The target is a flavodoxin-like fold domain-containing protein from Actinomycetota.

Target sequence: MKTLVMQAHPLDESFSTALLQAVRQTLESSGISPTVIRLAQGEEPDLSRANFEHVIAVCPTWWGSPPAILLDWLQRTLAPYVDGNQPASCSPLRLVRRLSVVTSHGSSRLINRLQGEPGRQTWSRVVVPCCHPEVKFEWISLYKIDRSTPEQRATFLDDVSSRFTSGRVPA

Starting minibinder sequence: GRENLKMLQQNANALERYVSRSNFLTEKQKKDFLKTIAELKKVDKKSSDSEIKSALDRQLKLQAQVNRIPLASR

The two are predicted to dock like this:
């Protein structure tokens, strides 16, 4: 499964780096060599062949939004297919059968649900329709990150790794 | 610190492009958001760490407001 991992954290900080490394190392141990792109460093994926089948975004969710560098990339990449100027079946993500977002929130899961999950909705309402019709969407988030303990962060890294160990799409 | 300034500047440019190109924002919304983004871009390496952090906080709240407008209009 041809896999793209995009890190979109504007700062080079240790937990975001640990998440990226956990995803990459787990995929490699499963025989998958991902394309790794760090948007904050000016890197962009080559989507000219539109041949990725698994896309993994590693990014924070701030105030219910992905960071601006990711919003800009999504708009530049997907706007014609979101706006209806081109069919979604022609999108550069058209072969993506698995879409995974590994993210974090300052607020609790409950508060985020009461607010309508705007971060998740960006992906499910905007990005998912540009993917393969059989796409499976995964939302993997550590909540209350600012109050998280080292143990909670380590447990989250293990959960993230287990999600990608077999290449399985969770139910 | 100075890493916060780099993030502020990079995000400001990305957010400016996103707002300018939006098909979901009204022209008044674009004007108001772009004015705020321009004010935040005046923060530079001569600004205090506190000023940089405050500007970044405002920028992050602004990007969330911008992102929610398409959801509300659908």
């Amino acid at each position: 499964m041809k896999t793209l991992v995009m890190q979109a954290h504007p700062l080079d900080e240790s937990f975001s780096t640990a998440l990226l490394q956990a995803v990459r190392q787990t995929l490699e141990s499963s025989g998958i060599s991902p394309t790794v792109i760090r948007l904050a460093q000016g890197e962009e994926p080559d989507l000219s062949r539109a041949n990725f089948e698994h896309v993994i975004a590693v990014c924070p969710t701030w105030w219910g939004s992905p960071p601006a560098i990711l919003l800009d990339w999504l708009q530049r990449t997907l706007a014609p297919y979101v706006d209806g100027n081109q069919p979604a079946s022609c999108s550069p993500l058209r072969l993506v059968r698995r879409l995974s977002v590994v993210t974090s929130h300052g607020s609790s899961r409950l508060i985020n649900r009461l607010q309508g999950e705007p971060g998740r909705q960006t992906w499910s309402r905007v990005v998912v329709p540009c993917c393969h019709p059989e796409v499976k969407f995964e939302w993997i988030s550590l909540y209350k990150i600012d109050r998280s303990t080292p143990e909670q962060r380590a447990t989250f890294l293990d959960d993230v790794s287990s999600r990608f160990t077999s290449g399985r799409v969770p139910a | 610190g100075r890493e916060n300034l780099k993030m502020l500047q990079q995000n400001a440019n990305a957010l400016e492009r996103y707002v300018s190109r939006s098909n979901f924002l009204t022209e008044k919304q674009k004007k108001d958001f772009l004015k705020t983004i321009a004010e935040l871009k005046k923060v530079d390496k001569k600004s205090s760490d506190s000023e940089i952090k405050s500007a970044l906080d405002r920028q992050l709240k602004l990007q969330a407001q911008v992102n929610r407008i398409p959801l509300a209009s659908r």

All structures and binding outcomes described here are computational predictions, not experimental observations.

The first candidate is Q63F, and it brings a large predicted loss. In the starting design, Q63 on the binder's helix 3 hydrogen bonds to the backbone of target P66 and A68 while resting against P67 and A68. With phenylalanine, the model cannot place the binder reliably. A bulky ring with no hydrogen-bonding groups is probably a poor partner for this stretch of backbone.

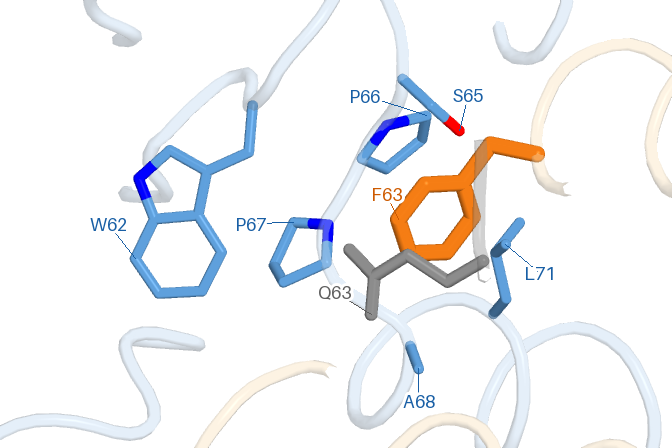
Q63F near target P66, P67 and A68, with the old side chain in gray, the new one in orange and target residues in blue. These views use one predicted model apiece and draw its polar contacts as dashes; some don't hold up in repeat predictions, and the text doesn't count them.

K61E gives a predicted loss. The binder's K61, also on helix 3, lies against target W63, whereas the glutamate makes no lasting contact, and binder M7 loses touch with target P10. Lysine's longer hydrocarbon stem may cover the tryptophan better in this design. The starting design remains the running best.

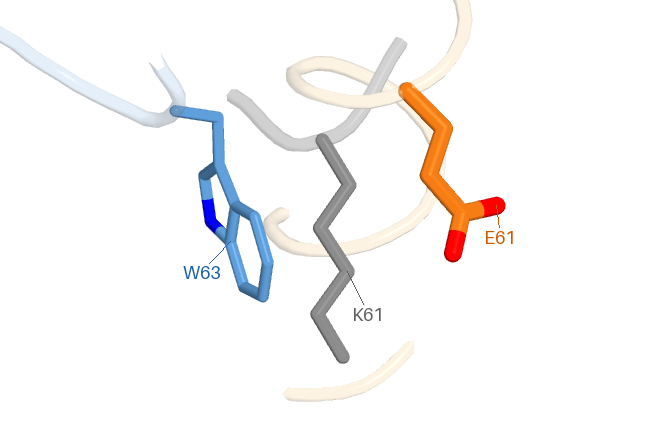
K61E beside target W63.

With S22T, predicted binding is essentially unchanged. This binder loop residue only grazes target Q75, as serine or as threonine, so the extra methyl group appears to have little to act on. The change is not kept.

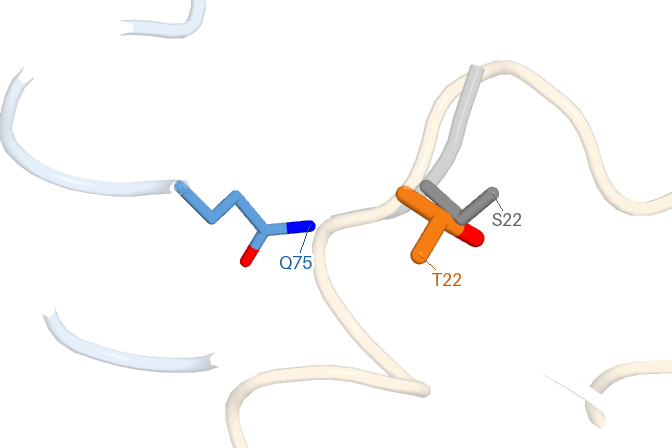
S22T beside target Q75.

E3F produces a large predicted loss. The binder's E3, at the start of helix 1, only brushes target L11, yet the phenylalanine candidate has no dependable binding pose. So faint a contact does not explain so large an effect.

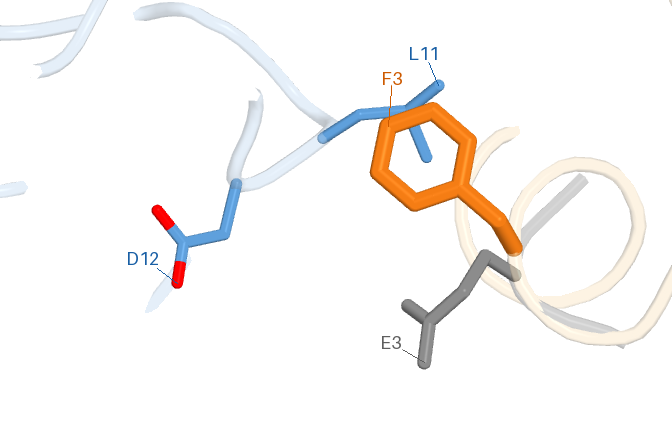
E3F near target L11 and D12, with the variant laid onto the earlier design's pose.

For Q63L, the result is a large predicted loss. Leucine is close to glutamine in size but cannot make its hydrogen bonds to the backbone of target P66 and A68, and the binder's placement becomes uncertain. This suggests that bulk is not the only concern here, and that the polar tip matters.

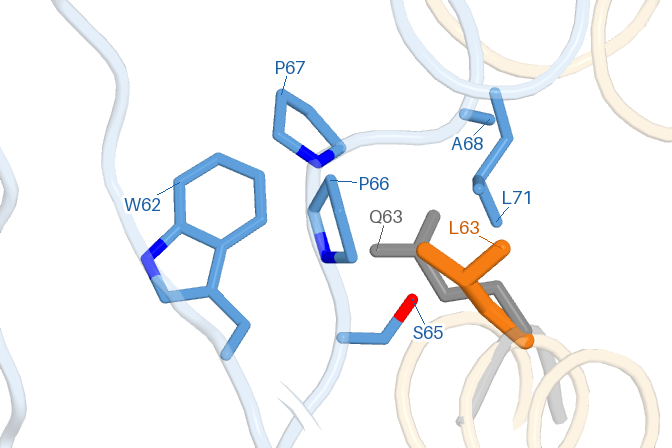
Q63L near target P66, P67 and A68.

Q63D leads to a predicted loss. The aspartate touches target W62, P67 and A68 and keeps a backbone hydrogen bond to A68, but not to P66. The pose also shifts: on helix 1, binder K6 and Q10 reach target Q41 and G42, while Q10 loses its bond to target A40 and binder N11 and A14 lose their packing against A68. A shorter, charged side chain seems to offer only a partial substitute for glutamine.

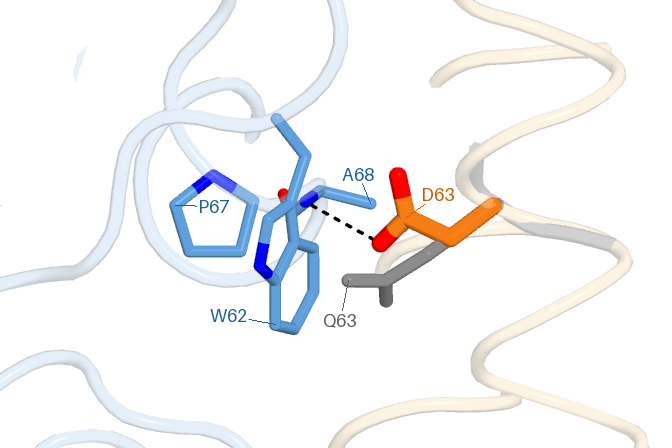
Q63D near target W62, P67 and A68, with the old binder laid onto the new pose.

A large predicted loss follows from Q63I. Glutamine's bonds to the target backbone again have no replacement, and the model finds no convincing arrangement of the complex. Isoleucine is nonpolar and branches close to the main chain, which probably makes it a poor match in both chemistry and shape.

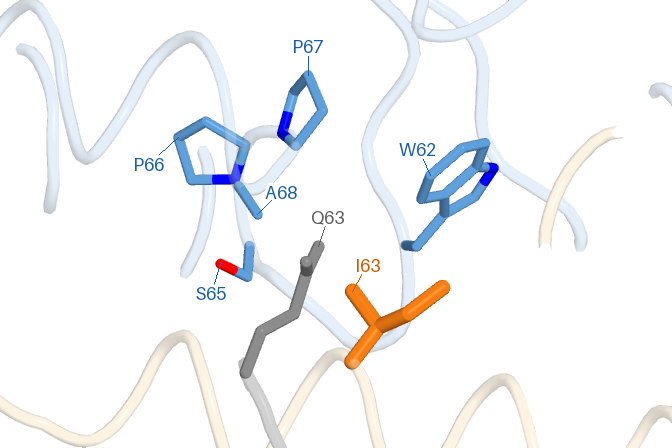
Q63I near target P66, P67 and A68.

Q59L yields a large predicted gain. Neither side chain at this helix 3 position holds a contact with the target. The new contacts lie elsewhere: binder E3 settles against target L11, and binder R68 hydrogen bonds to the backbone of target W63. Leucine may stabilize the helix or adjust how it sits, though the contacts do not establish the cause. This candidate becomes the running best.

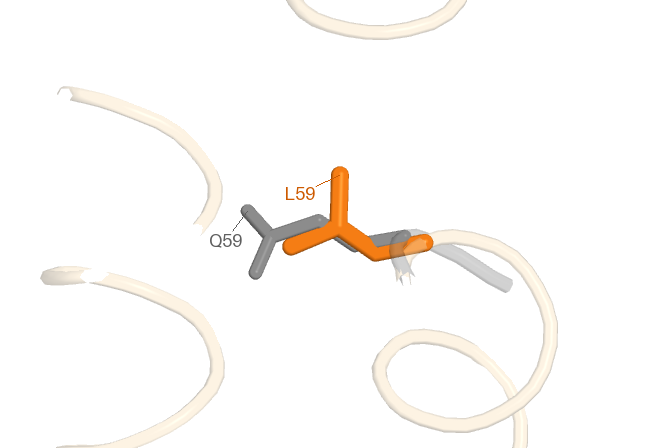
Q59L, with no target residue close enough to be drawn.

The pair N13D/L60M earns a predicted gain. Binder position 13, on helix 1, stays out of lasting contact before and after, while position 60, on helix 3, lies against target W62 with either side chain. Flexible methionine might fit the indole ring more closely, but the contacts show no clear difference and neither change is tested alone. Both join Q59L in the running best.

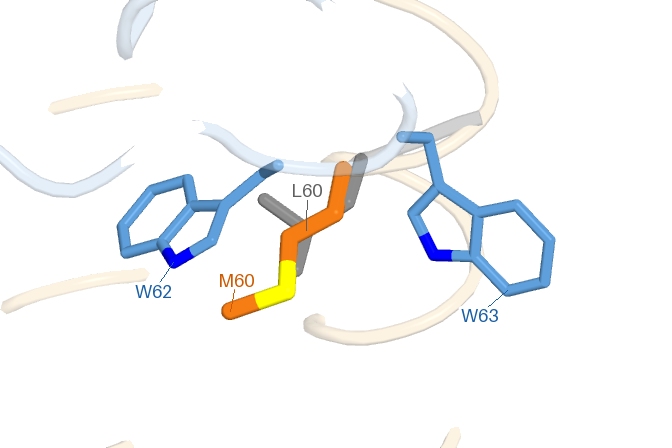
L60M beside target W62 and W63.

N11Y results in a large predicted loss. In the running best, N11 on the binder's helix 1 touches target A68 and hydrogen bonds to the backbone of A68 and I69. Tyrosine gives up those bonds for one to the backbone of target A8, and spreads across P10, W62, P67, A68 and I69. Touching more residues does not help, perhaps because the ring crowds a space suited to something smaller.

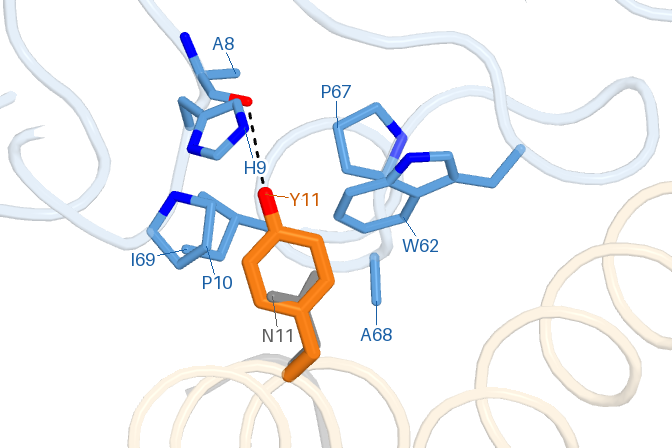
N11Y among target A8, P10, W62, P67, A68 and I69.

N11L leaves predicted binding about where it was. Leucine trades the asparagine's backbone bonds for nonpolar contact with target P10 and W62, and binder Q63 loses its bond to target P66. The new packing may offset the lost bonds, which would make size a likelier problem for tyrosine than the loss of the amide. The running best keeps N11.

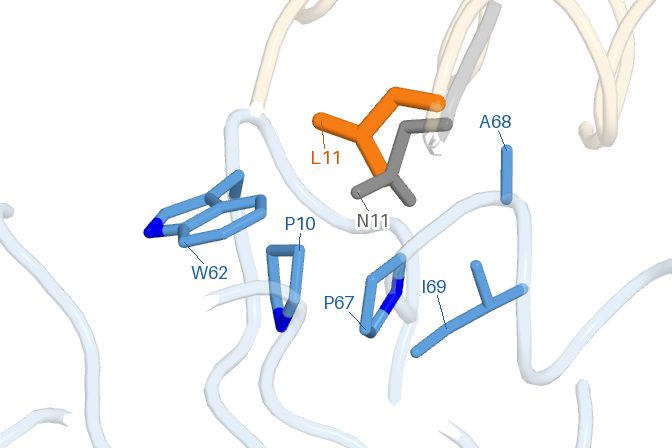
N11L near target P10, W62, A68 and I69.

Together, A14E/L71M cause a large predicted loss. Binder position 14 still meets target A68 and I69, but now puts a larger, charged group against those nonpolar side chains. On helix 3, binder L71 touches target P118 and Q121 and bonds through its backbone to R125, whereas methionine touches just Q121 and T122. Binder Q10 also loses its bond to target A40. Either change could be responsible, and neither is kept.

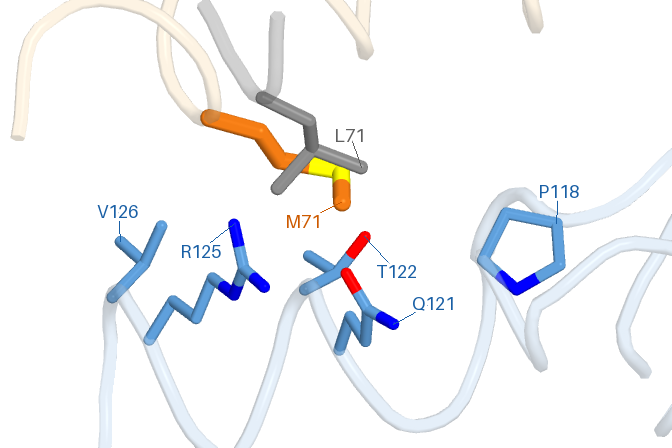
L71M near target P118, Q121, T122 and R125.

Q63R/L71F comes out as a large predicted loss. The candidate has no trustworthy pose to compare with the old contacts, those of binder Q63 with target P66, P67 and A68 and of binder L71 with target P118, Q121 and R125. Earlier results cast suspicion on the long, charged arginine at position 63, but the phenylalanine may contribute too.

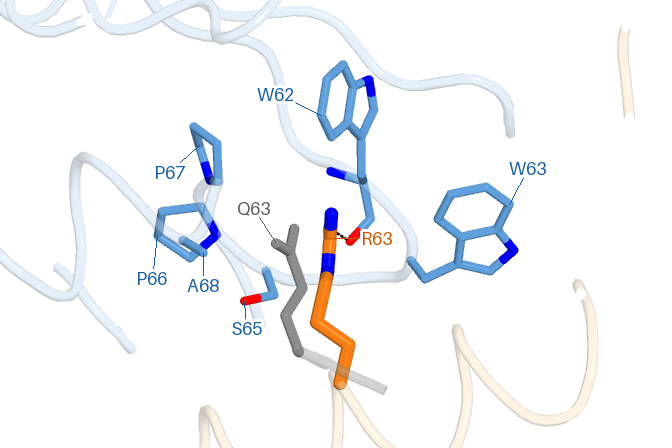
Q63R near target P66, P67 and A68.

P70Y delivers a predicted gain. The proline, in the binder's helix 3, has no persistent target contact, while tyrosine reaches target V126. On helix 1, binder M7 moves from target P10 to H9, and binder N11 adds a hydrogen bond to H9. The ring plausibly helps by covering the nonpolar valine, and replacing proline may also favor the helix. The change is carried into the running best.

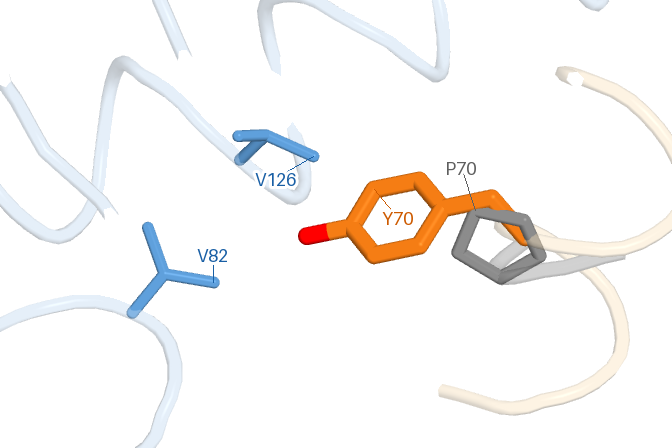
P70Y near target V82 and V126.

D57N makes no appreciable difference to predicted binding. The aspartate on the binder's helix 3 only skims target W63, and asparagine forms a hydrogen bond to it. Such a bond may do little more than replace one to water. The running best retains D57.

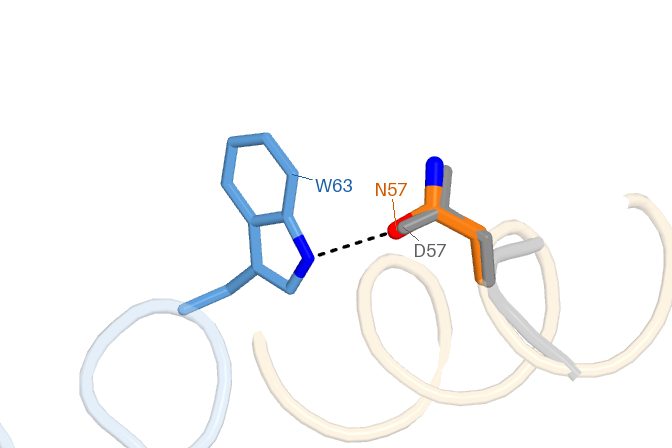
D57N beside target W63.

Made on the current running best, K61E is roughly neutral for predicted binding. This time the glutamate stays against target W63, as the lysine does. The same change lost that contact in the starting design, so its cost seems to depend on the surrounding binder, and a positive charge does not look essential. K61 stays.

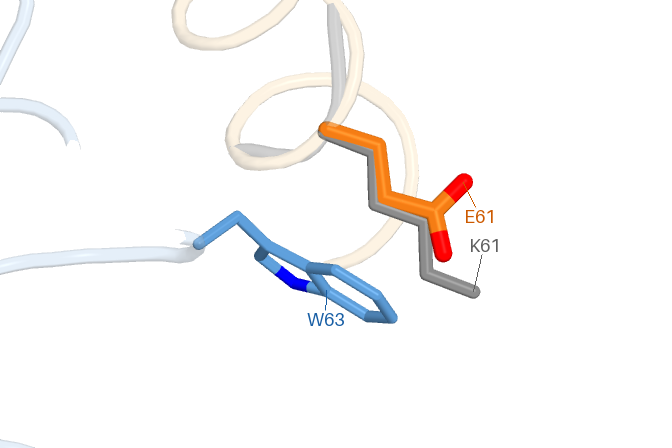
K61E beside target W63.

N11L/Q63Y registers a large predicted loss. Leucine touches target P10 and A68 but lacks the asparagine's bonds to H9 and to the backbone of A68 and I69. Tyrosine lies against target S65, P67 and A68 without the glutamine's backbone bond to A68. N11L alone was tolerated on an earlier running best, so Q63Y is the likelier cause, although stripping both polar groups from the same site may compound the damage.

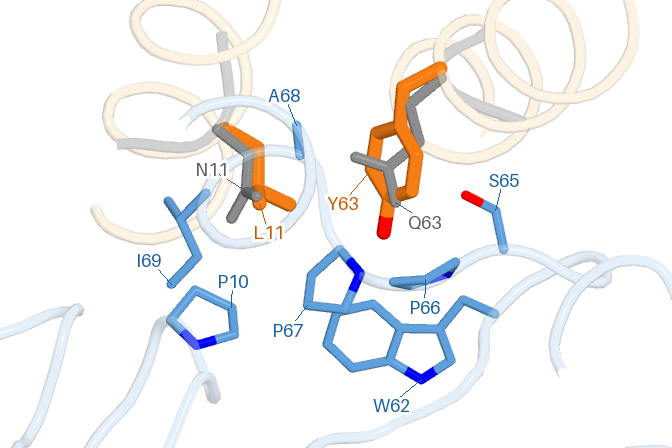
N11L/Q63Y near target P10, S65, P67, A68 and I69.

Predicted binding holds about level with K61R. Arginine rests against target W63 just as lysine does, and binder D57 picks up a hydrogen bond to that tryptophan. As with D57N, the extra bond brings no clear benefit, and the change is not kept.

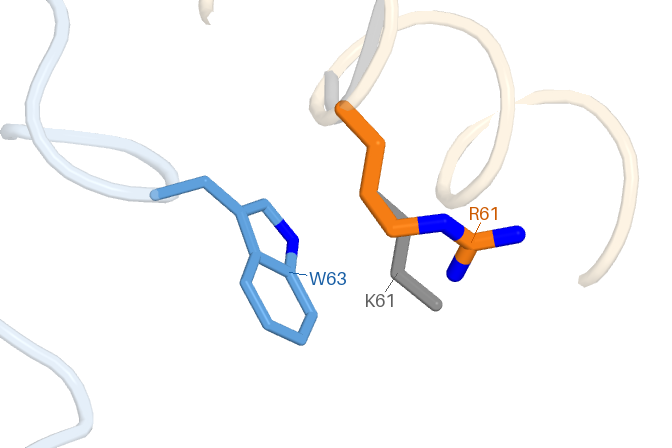
K61R beside target W63.

The best design overall carries N13D/Q59L/L60M/P70Y. It has a confidently modelled interface and represents a large predicted gain over the start.

Final sequence: GRENLKMLQQNADALERYVSRSNFLTEKQKKDFLKTIAELKKVDKKSSDSEIKSALDRLMKLQAQVNRIYLASR

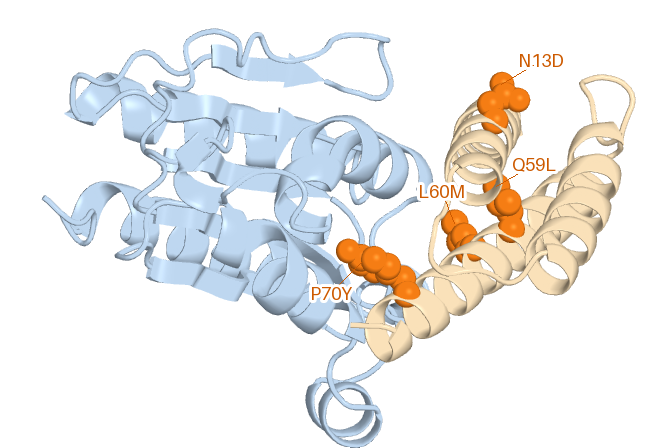
The final complex, with the target in pale blue, the binder in pale orange and the side chains that differ from the start as orange spheres.

Against this target, the predictions favor two binder helices meeting around the target's W62 to I69 segment. Binder position 63 is best left as glutamine, whose amide bonds to the target backbone at A68. Every candidate replacing it shows a predicted loss, whether the substitute is nonpolar, aromatic or charged. Position 11 suits a modest side chain, either asparagine bonding to target H9, A68 and I69 or a leucine making nonpolar contact. Binder A14 and L15 complete the cover over target A68.

Around that core, the favored design sets binder M7 and M60 against target W62, and K61 and A64 against target W63, with some freedom of charge at position 61. Tyrosine at binder position 70 reaches target V126, and binder L71 meets target P118 and Q121. The modelled interface also holds several contacts that no candidate tests directly: binder Q10 with target A40, binder R17 in a salt bridge with target D72, binder Y18 with target L71 and Q75, binder N67 with target T122, and binder N23 and R74 with target D83. Leucine is favored at binder position 59 even without a contact of its own, and D13 only as part of a pair with M60.

The predictions argue against replacing binder Q63, against the aromatic rings tried at binder positions 3 and 11, and against the A14E/L71M combination. They give little reason to add hydrogen bonds to the side chain of target W63, or to value a residue simply because it touches more of the target.